Designing a minibinder for the sheet of a NIPSNAP domain

An exposed beta sheet poses a mixed chemical problem: its greasy side chains favor burial, its charges need partners or water, and its strand edges need well-aligned hydrogen bonds. Here the sheet belongs to a NIPSNAP domain-containing protein from Paenibacillaceae, and the binder is an 88-residue minibinder.

Target sequence: MKGRGAMFKCFVEYRIASEHCSAYTQWMKARLVDNPHVHLYEGTEQPGLYVEVWEAATEGAAEQMKKERCDERSAWHEMTCWVPGGPSKVHAWIFRAV

Starting binder: MEKLLIFPKDSSPEDTLEYKLKNAKPGSPLRIYIIEGDKFVIFRIDGKFYGYPIDKENKELIKAVKEAKKILKKKGNVSVEERKLKPQ

The predicted pose of the binder on its target:
Amino acid sequence: MKGRGAMFKCFVEYRIASEHCSAYTQWMKARLVDNPHVHLYEGTEQPGLYVEVWEAATEGAAEQMKKERCDERSAWHEMTCWVPGGPSKVHAWIFRAV
Amino acid sequence: MEKLLIFPKDSSPEDTLEYKLKNAKPGSPLRIYIIEGDKFVIFRIDGKFYGYPIDKENKELIKAVKEAKKILKKKGNVSVEERKLKPQ
Repeated sequence: MKGRGAMFKCFVEYRIASEHCSAYTQWMKARLVDNPHVHLYEGTEQPGLYVEVWEAATEGAAEQMKKERCDERSAWHEMTCWVPGGPSKVHAWIFRAV
Repeated sequence: MEKLLIFPKDSSPEDTLEYKLKNAKPGSPLRIYIIEGDKFVIFRIDGKFYGYPIDKENKELIKAVKEAKKILKKKGNVSVEERKLKPQ
């Protein structure tokens, strides 16, 4: 049986300190160019609140995406310096689409 | 029209939003992520995220949020935080 579109999603939530939002936005735009499976959202009434939705076809792919997204050795870790409270305040969760 | 149901990977599709809301631990905040453009609403209940399908006019989204708030108001000691998100 073959997968049909995005069977899994990885939800990543965090806040960016207001003094760092310009640096974050520039950094994140560059990341998104190379990661078309990642969709970014910003809070309409909560400046600095961001949510990433990562699309994955399989559970294994979603687990690897979550692992990479939260790995302190990956380039993604760079943004945690802009998050109040640091890396522990970047929350990631995997959803199964049905 | 296809309805996308999004559940935590470790939950059963038979689990309902109503069940999760009714059994939420007292004192835990309910966070509702409203992702604009008729994609979905995500509820964070007891530290876990649950997806809810929405229709193209957001009427089902509005109804789901209103019903969630009504259920939690009956429980009392519960706070609700809404987080409306738009695409970047």

All structures and outcomes here come from computational predictions of the interface, not from measurements. Each variant is built on the best design so far, called the reference, and compared with it. Mutations are always in the binder, and target residues are marked as such.

1. Problem: Is predicted binding gained or reduced with D55->E? Solution: Gained. This loop residue keeps its negative charge and grows by one carbon, but neither version holds a lasting contact with the target. Elsewhere, binder L85 picks up target G43 and binder I6 leaves target F95, which does not clearly explain the gain. E55 is carried forward.

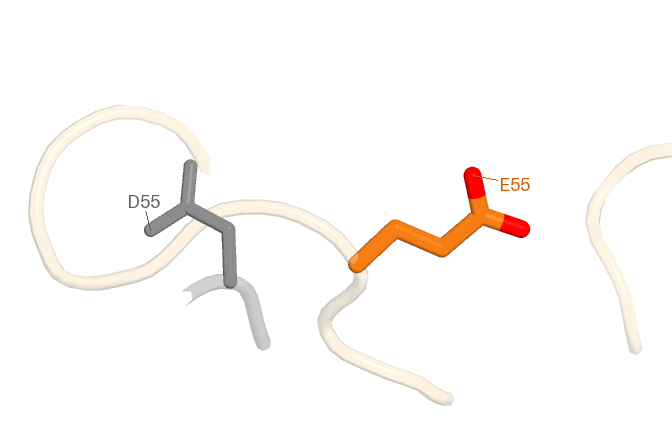
D55->E, with the old side chain gray and the new one orange; target residues, blue in close-ups, are too distant to appear. Here and below, any dashes link polar atoms that lie close in one sampled model; the discussion ignores those that don't recur across predictions.

2. Problem: Is the E82->Q + P87->T variant predicted to bind more strongly? Solution: No, it appears to bind far more weakly, and cannot be placed reliably on the target. In the reference's fourth strand, E82 makes a backbone hydrogen bond with target Q46, and P87 rests against target Y41. Losing the charge or the rigid ring could matter, but their effects cannot be separated.

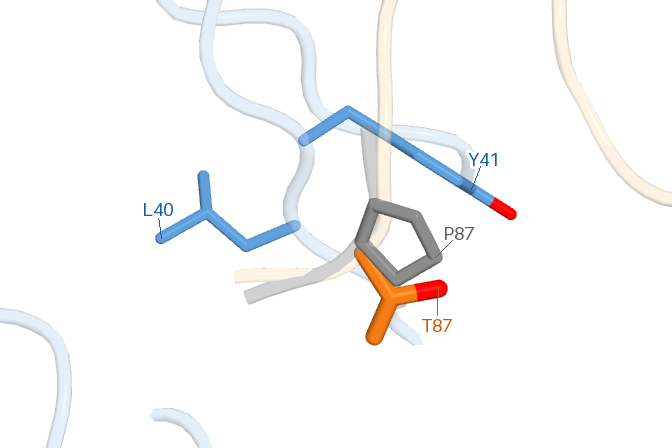
P87->T beside target L40 and Y41.

3. Problem: Does F49->E + R83->K leave predicted binding intact? Solution: No, it impairs it severely, leaving no trustworthy bound structure. In the reference, third-strand F49 lies against target W93, while fourth-strand R83 forms a salt bridge with target E13 and touches target L49. Glutamate brings charge to an aromatic patch, and lysine lacks arginine's broad hydrogen-bonding head. Either could be responsible.

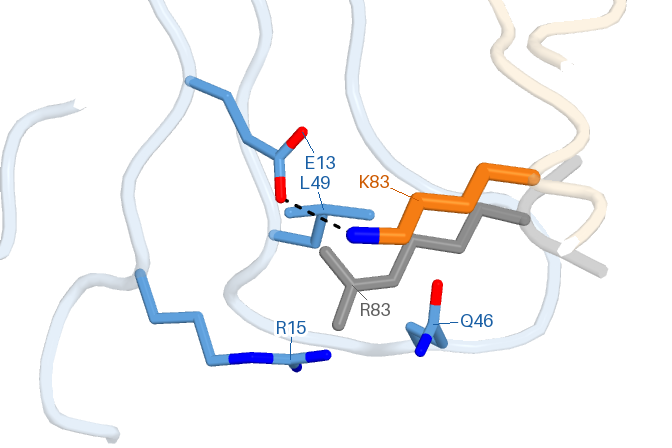
R83->K among target E13, R15, Q46 and L49.

4. Problem: Would M1->K + L4->D + I35->N be preferred over the reference? Solution: No, the reference is predicted to bind far better, and the variant's placement is uncertain. Loop residues M1 and L4 have no persistent target contacts, whereas first-strand I35 nestles against target F11 and Y41. A polar amide beside those rings is a plausible cause, though it is not tested alone.

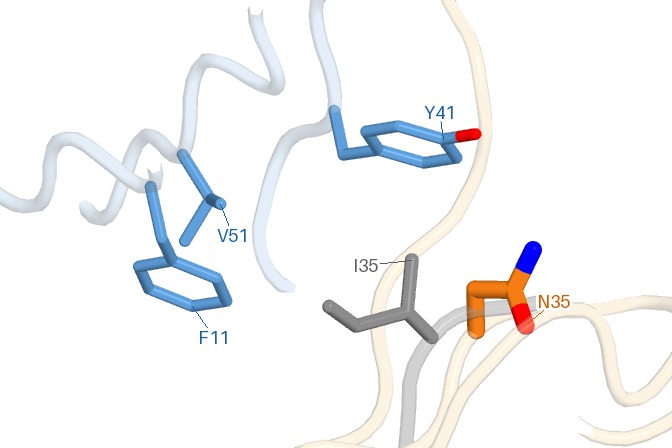
I35->N near target F11, Y41 and V51.

5. Problem: Should I prioritize E36->I + R83->M when choosing binders to make? Solution: No, predicted binding falls sharply, with no convincing complex. Loop residue E36 only grazes target Y41 in the reference. Methionine at 83 is long but uncharged, so it cannot keep the salt bridge to target E13, which seems the likelier source of trouble.

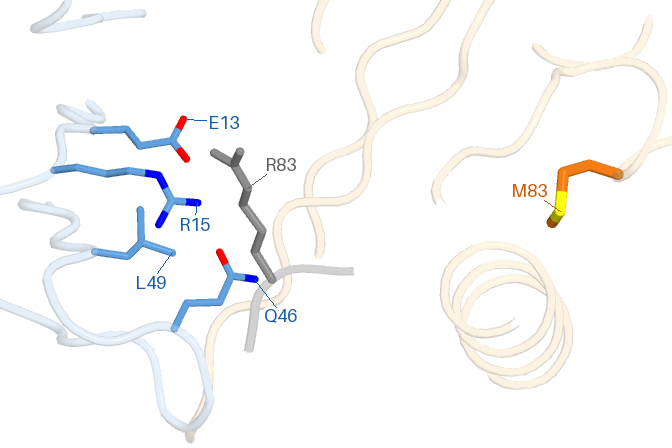
R83->M laid onto the reference pose, with target E13, R15, Q46 and L49.

6. Problem: Can I42->L + Q88->M be regarded as beneficial for engaging the target? Solution: Yes, it is predicted to help. Second-strand L42 covers target F11 and F95, as isoleucine does. At the binder's tail, M88 keeps the backbone pairing with target L40, gives up a hydrogen bond to target E42 and reaches target Y50. Binder K86 also gains a salt bridge with target E42. The added packing and charge pairing may both contribute, and both mutations join the reference.

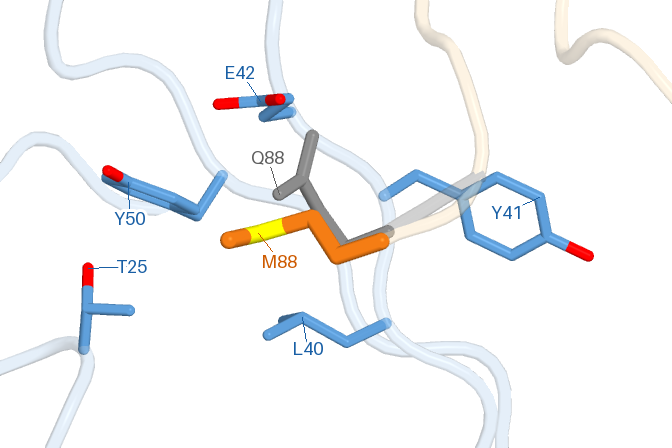
Q88->M with target T25, L40, Y41, E42 and Y50.

7. Problem: Is modelled binding gained or reduced with F49->Y + P53->Y? Solution: Gained, by a large margin. Both sit in the third strand. Y49 keeps target W93 but releases target F95. Where P53 has no stable contact, Y53 lies against target K9 and A97 and makes backbone hydrogen bonds with target R96 and V98. Proline lacks a backbone NH, so replacing it plausibly permits this strand pairing. The binder also shifts, bringing its R31 to target E13 and its F40 onto target F11 and F95. The mutations share the credit, and both are kept.

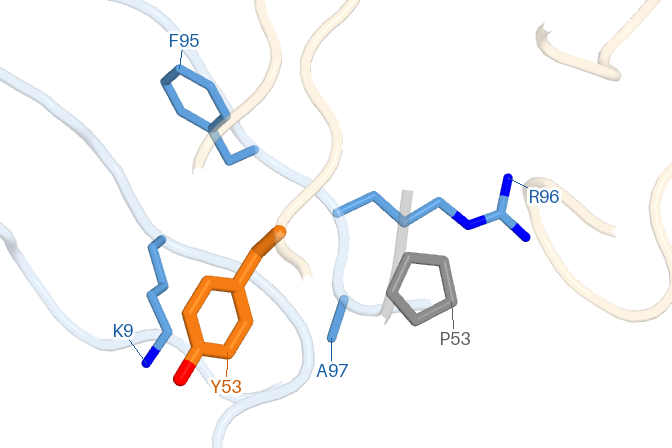
P53->Y, with the old binder laid onto the new pose, beside target K9, F95, R96 and A97.

8. Problem: Is K75->L + L85->F + M88->Q predicted to bind more strongly? Solution: No, it appears much weaker. Position 75, in the second helix, stays off the interface. Fourth-strand F85 adds contact with target G43, L49 and Y50, while Q88 trades target Y50 for a hydrogen bond to target E42. Binder R31 loses its bridge to target E13, and binder F7 and I54 leave target V98. Those losses may outweigh the extra packing.

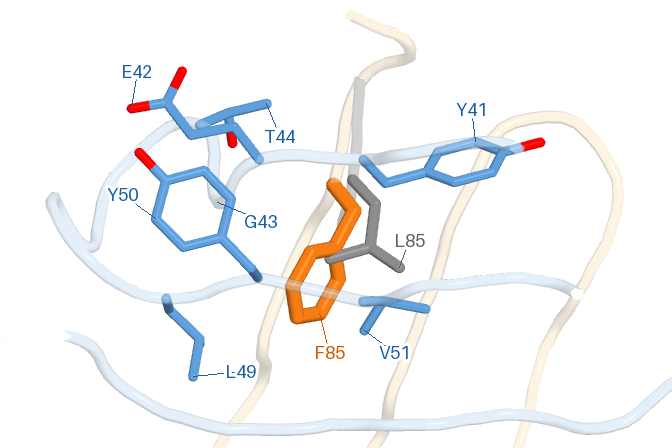
L85->F among target Y41, E42, G43, L49, Y50 and V51.

9. Problem: Does E82->N + K86->A leave computed binding intact? Solution: No, it impairs it greatly. In the fourth strand, position 82 only brushes target Q46 either way. A86 keeps the backbone bond to target E42 but loses lysine's salt bridge to it and the packing against target E42 and T44. The binder shifts, parting its G51 from target R96 and its R31 from target E13. A new bridge from binder K84 to target E45 apparently cannot compensate.

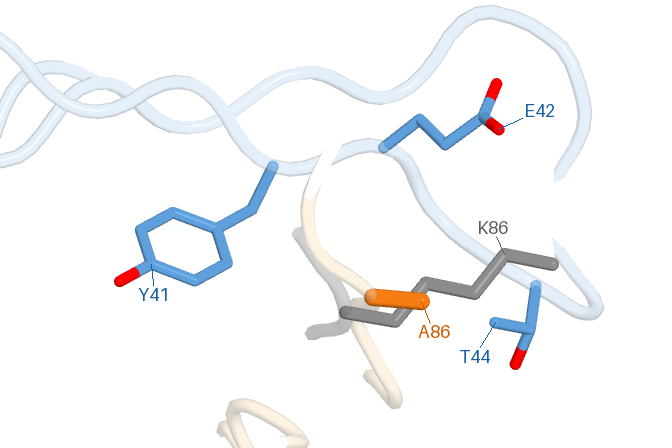
K86->A beside target Y41, E42 and T44.

10. Problem: Would Y33->M + V41->I be preferred over the reference? Solution: No, the reference is expected to bind far better. First-strand Y33 covers target F11 and F95 while hydrogen bonding to target E13. M33 touches target E13 and V51 but loses that bond and both aromatic partners, and the binder shifts. Second-strand position 41 loses only a glancing contact with target F95, so the missing ring and hydroxyl are the likelier cause.

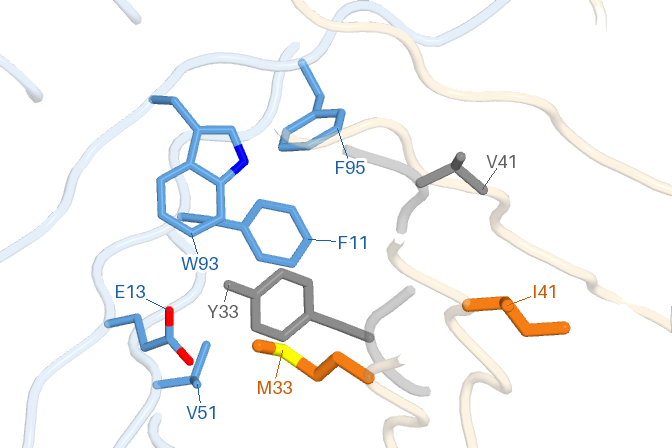
Y33->M + V41->I with target F11, E13, V51, W93 and F95.

11. Problem: Should I prioritize K84->E + P87->R? Solution: There is no particular reason to, since predicted binding is about the same. Position 84 hydrogen bonds to target T44 through its backbone, which may be why it tolerates charge reversal despite losing some packing. Further along the fourth strand, R87 keeps target Y41 and adds a hydrogen bond to target H39, without a net benefit. The reference stays.

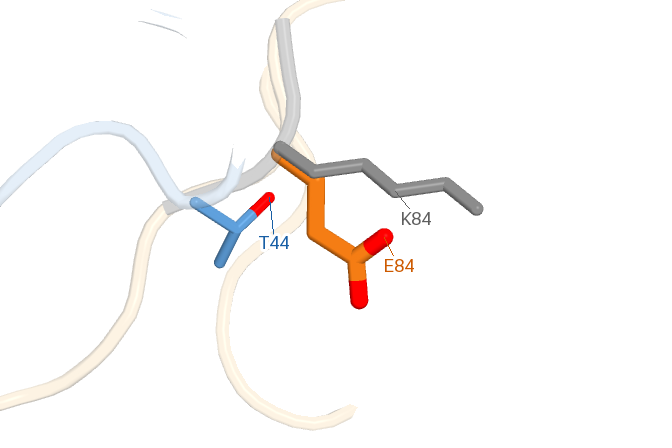
K84->E next to target T44.

12. Problem: Can P8->Y + R83->L be regarded as beneficial? Solution: No, it is predicted to be highly detrimental, and no dependable binding mode emerges. In the reference, loop residue P8 leans on target R96, and R83 pairs with target E13 while touching target Q46. Leucine cannot supply that charge, which fits the earlier losses involving position 83, although the loop mutation may contribute.

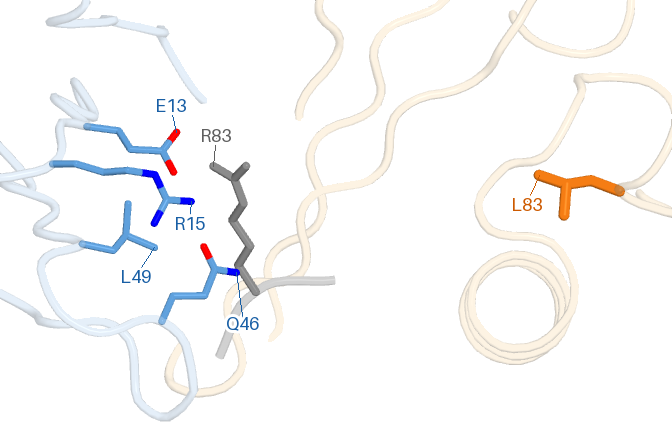
R83->L laid onto the reference pose, near target E13, R15, Q46 and L49.

13. Problem: Is predicted binding gained or reduced with L85->F alone? Solution: Neither; it is essentially unchanged. The ring keeps target Y41, E42 and V51 and adds target G43, L49 and Y50, while binder R83 and K84 lose some packing. Leucine seems sufficient and stays. The drop in variant 8 therefore probably involves its other mutations or their combination with this one.

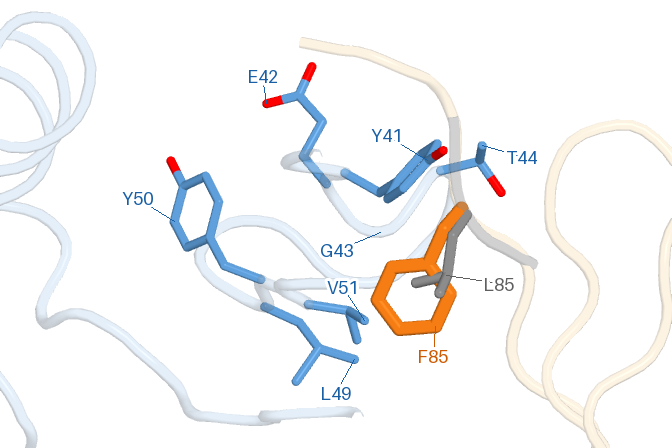
L85->F with target Y41 through T44 and L49 through V51.

14. Problem: Is V41->L + E81->H predicted to bind more strongly? Solution: No, it appears comparable. Position 41 skims target F95 with either side chain, and fourth-strand H81 loses only a faint contact with target Q46. Both positions look peripheral. Binder Y53 gains contacts with target A6, F95 and R96, but no advantage follows, and the reference stands.

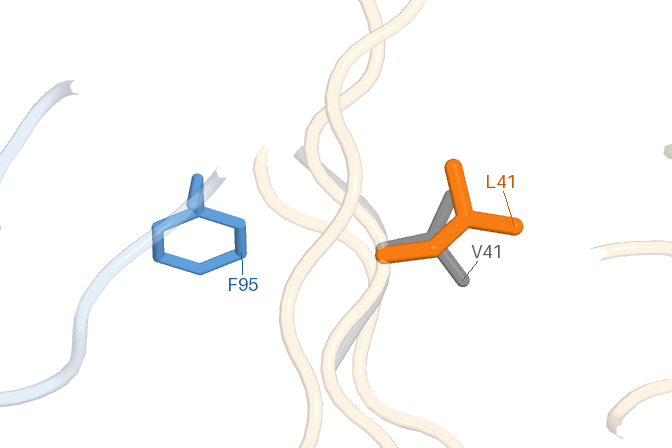
V41->L beside target F95.

15. Problem: Does R83->F leave modelled binding intact? Solution: No, it badly impairs it, and the binder has no credible position on the target. This mutation isolates position 83, where an aromatic ring cannot replace the salt bridge to target E13. Arginine's reach and charge appear to suit this spot despite the nearby positive charge of target R15.

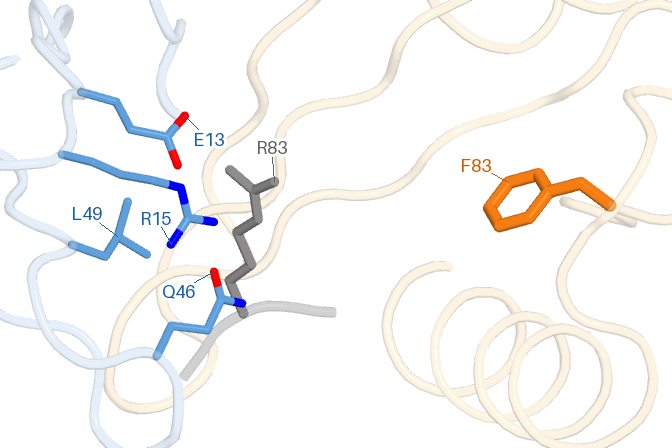
R83->F laid onto the reference pose, among target E13, R15, Q46 and L49.

16. Problem: Would Y33->W + Y53->K + E81->K be preferred over the reference? Solution: No, the reference is predicted to bind much better. W33 retains target F11 and the hydrogen bond to target E13 but loses target F95, and K81 makes no lasting contact. The binder shifts, and K53 merely grazes target V98, its backbone pairing gone. Repulsion from target K9 and the loss of aromatic packing are plausible causes, though no mutation is isolated.

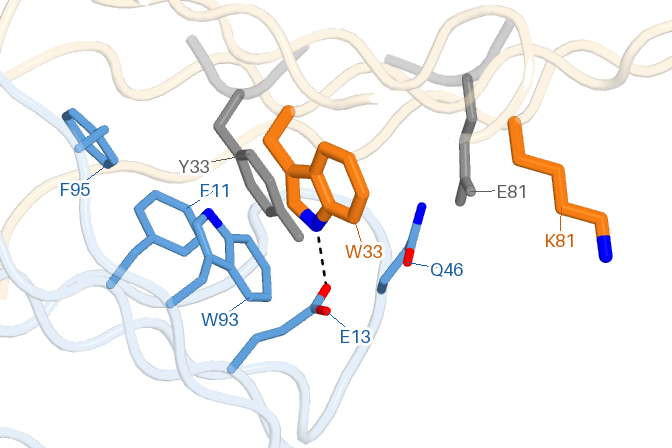
Y33->W + E81->K with target F11, E13, Q46, W93 and F95.

17. Problem: Should I prioritize F40->W + R83->N + M88->R? Solution: No, expected binding falls steeply. Second-strand W40 keeps target F11 but loses target K9 and F95. N83 hydrogen bonds to target Q46 instead of bridging to target E13, and binder R31 also leaves that glutamate as the pose shifts. R88 gains a salt bridge to target E42 and a hydrogen bond to target Y50, apparently too little to offset these losses.

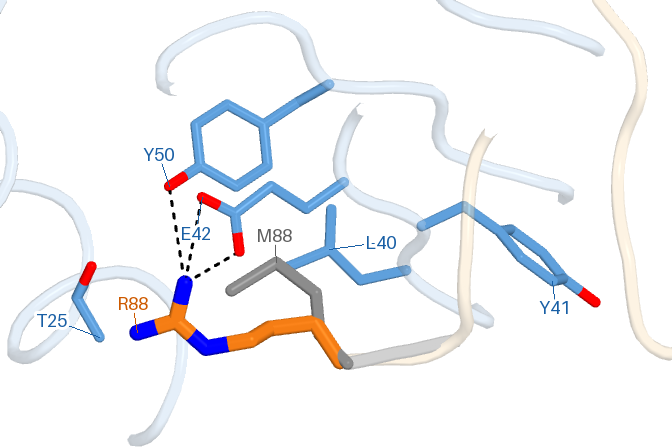
M88->R near target T25, L40, Y41, E42 and Y50.

18. Problem: Can P29->E + Y53->W + M88->Q be regarded as beneficial? Solution: Yes, the prediction improves. W53 preserves tyrosine's packing and backbone pairing, and its larger ring also reaches target M7. First-strand position 29 stays off the interface, while Q88 keeps target L40 but loses target Y41, E42 and Y50. Tryptophan's reach is a reasonable explanation, though an indirect effect of removing proline is also possible. All three mutations are carried forward.

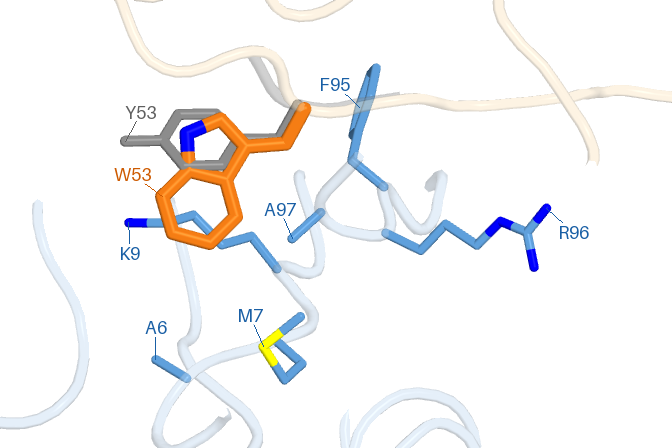
Y53->W with target A6, M7, K9, F95, R96 and A97.

19. Problem: Is computed binding gained or reduced with K39->Y + W53->Y? Solution: Neither; it is about the same, so the reference stays. Second-strand position 39 has no persistent contact in either form. Y53 gives up target M7 but keeps the backbone bonds to target R96 and V98, and packing elsewhere is both gained and lost. This cautions against crediting tryptophan alone for the previous gain.

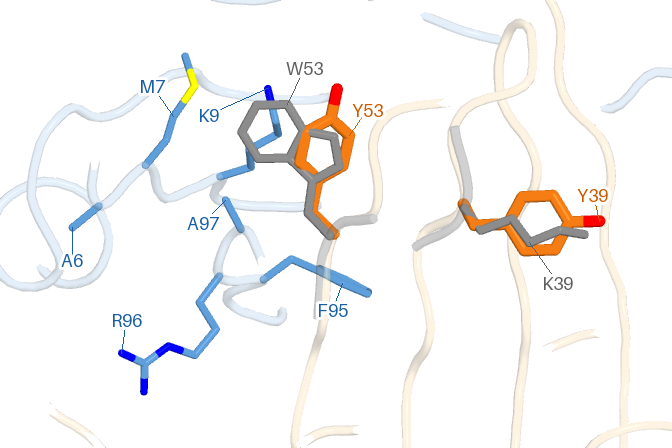
W53->Y + K39->Y, with target M7, K9, R96 and A97 among the residues drawn.

The best design is variant 18, predicted to bind far better than the start. It carries P29->E + I42->L + F49->Y + P53->W + D55->E, with position 88 back at glutamine.

Final binder: MEKLLIFPKDSSPEDTLEYKLKNAKPGSELRIYIIEGDKFVLFRIDGKYYGYWIEKENKELIKAVKEAKKILKKKGNVSVEERKLKPQ

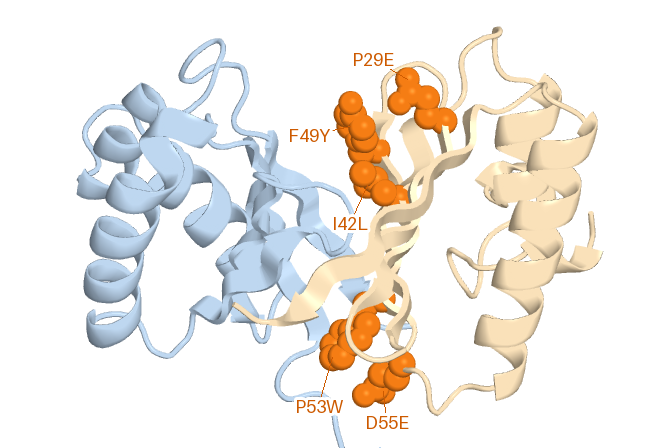
The final complex, with the target pale blue, the binder pale orange and side chains that differ from the start as orange spheres.

What does this target want? The predictions favor a binder that pairs backbones on both sides of a hydrophobic patch. Binder positions 51 and 53 bond to target R96 and V98, while binder positions 84, 86 and 88 follow target T44, E42 and L40. Position 53 does best with tyrosine or tryptophan. Between these anchors, binder Y33, I35, F40, L42 and Y49 cover target F11, Y41, W93 and F95 with aromatic and aliphatic side chains, and either leucine or phenylalanine serves at 85.

The predictions also favor specific partners for the target's glutamates: binder R83, R31 and the Y33 hydroxyl for target E13, and binder K86 for target E42. Above all, they argue against replacing R83, since every variant that does so fares far worse. With less certainty, because these mutations come in combinations, they disfavor proline or lysine at 53, asparagine at 35, glutamate at 49, alanine at 86, methionine at 33 and tryptophan at 33 or 40.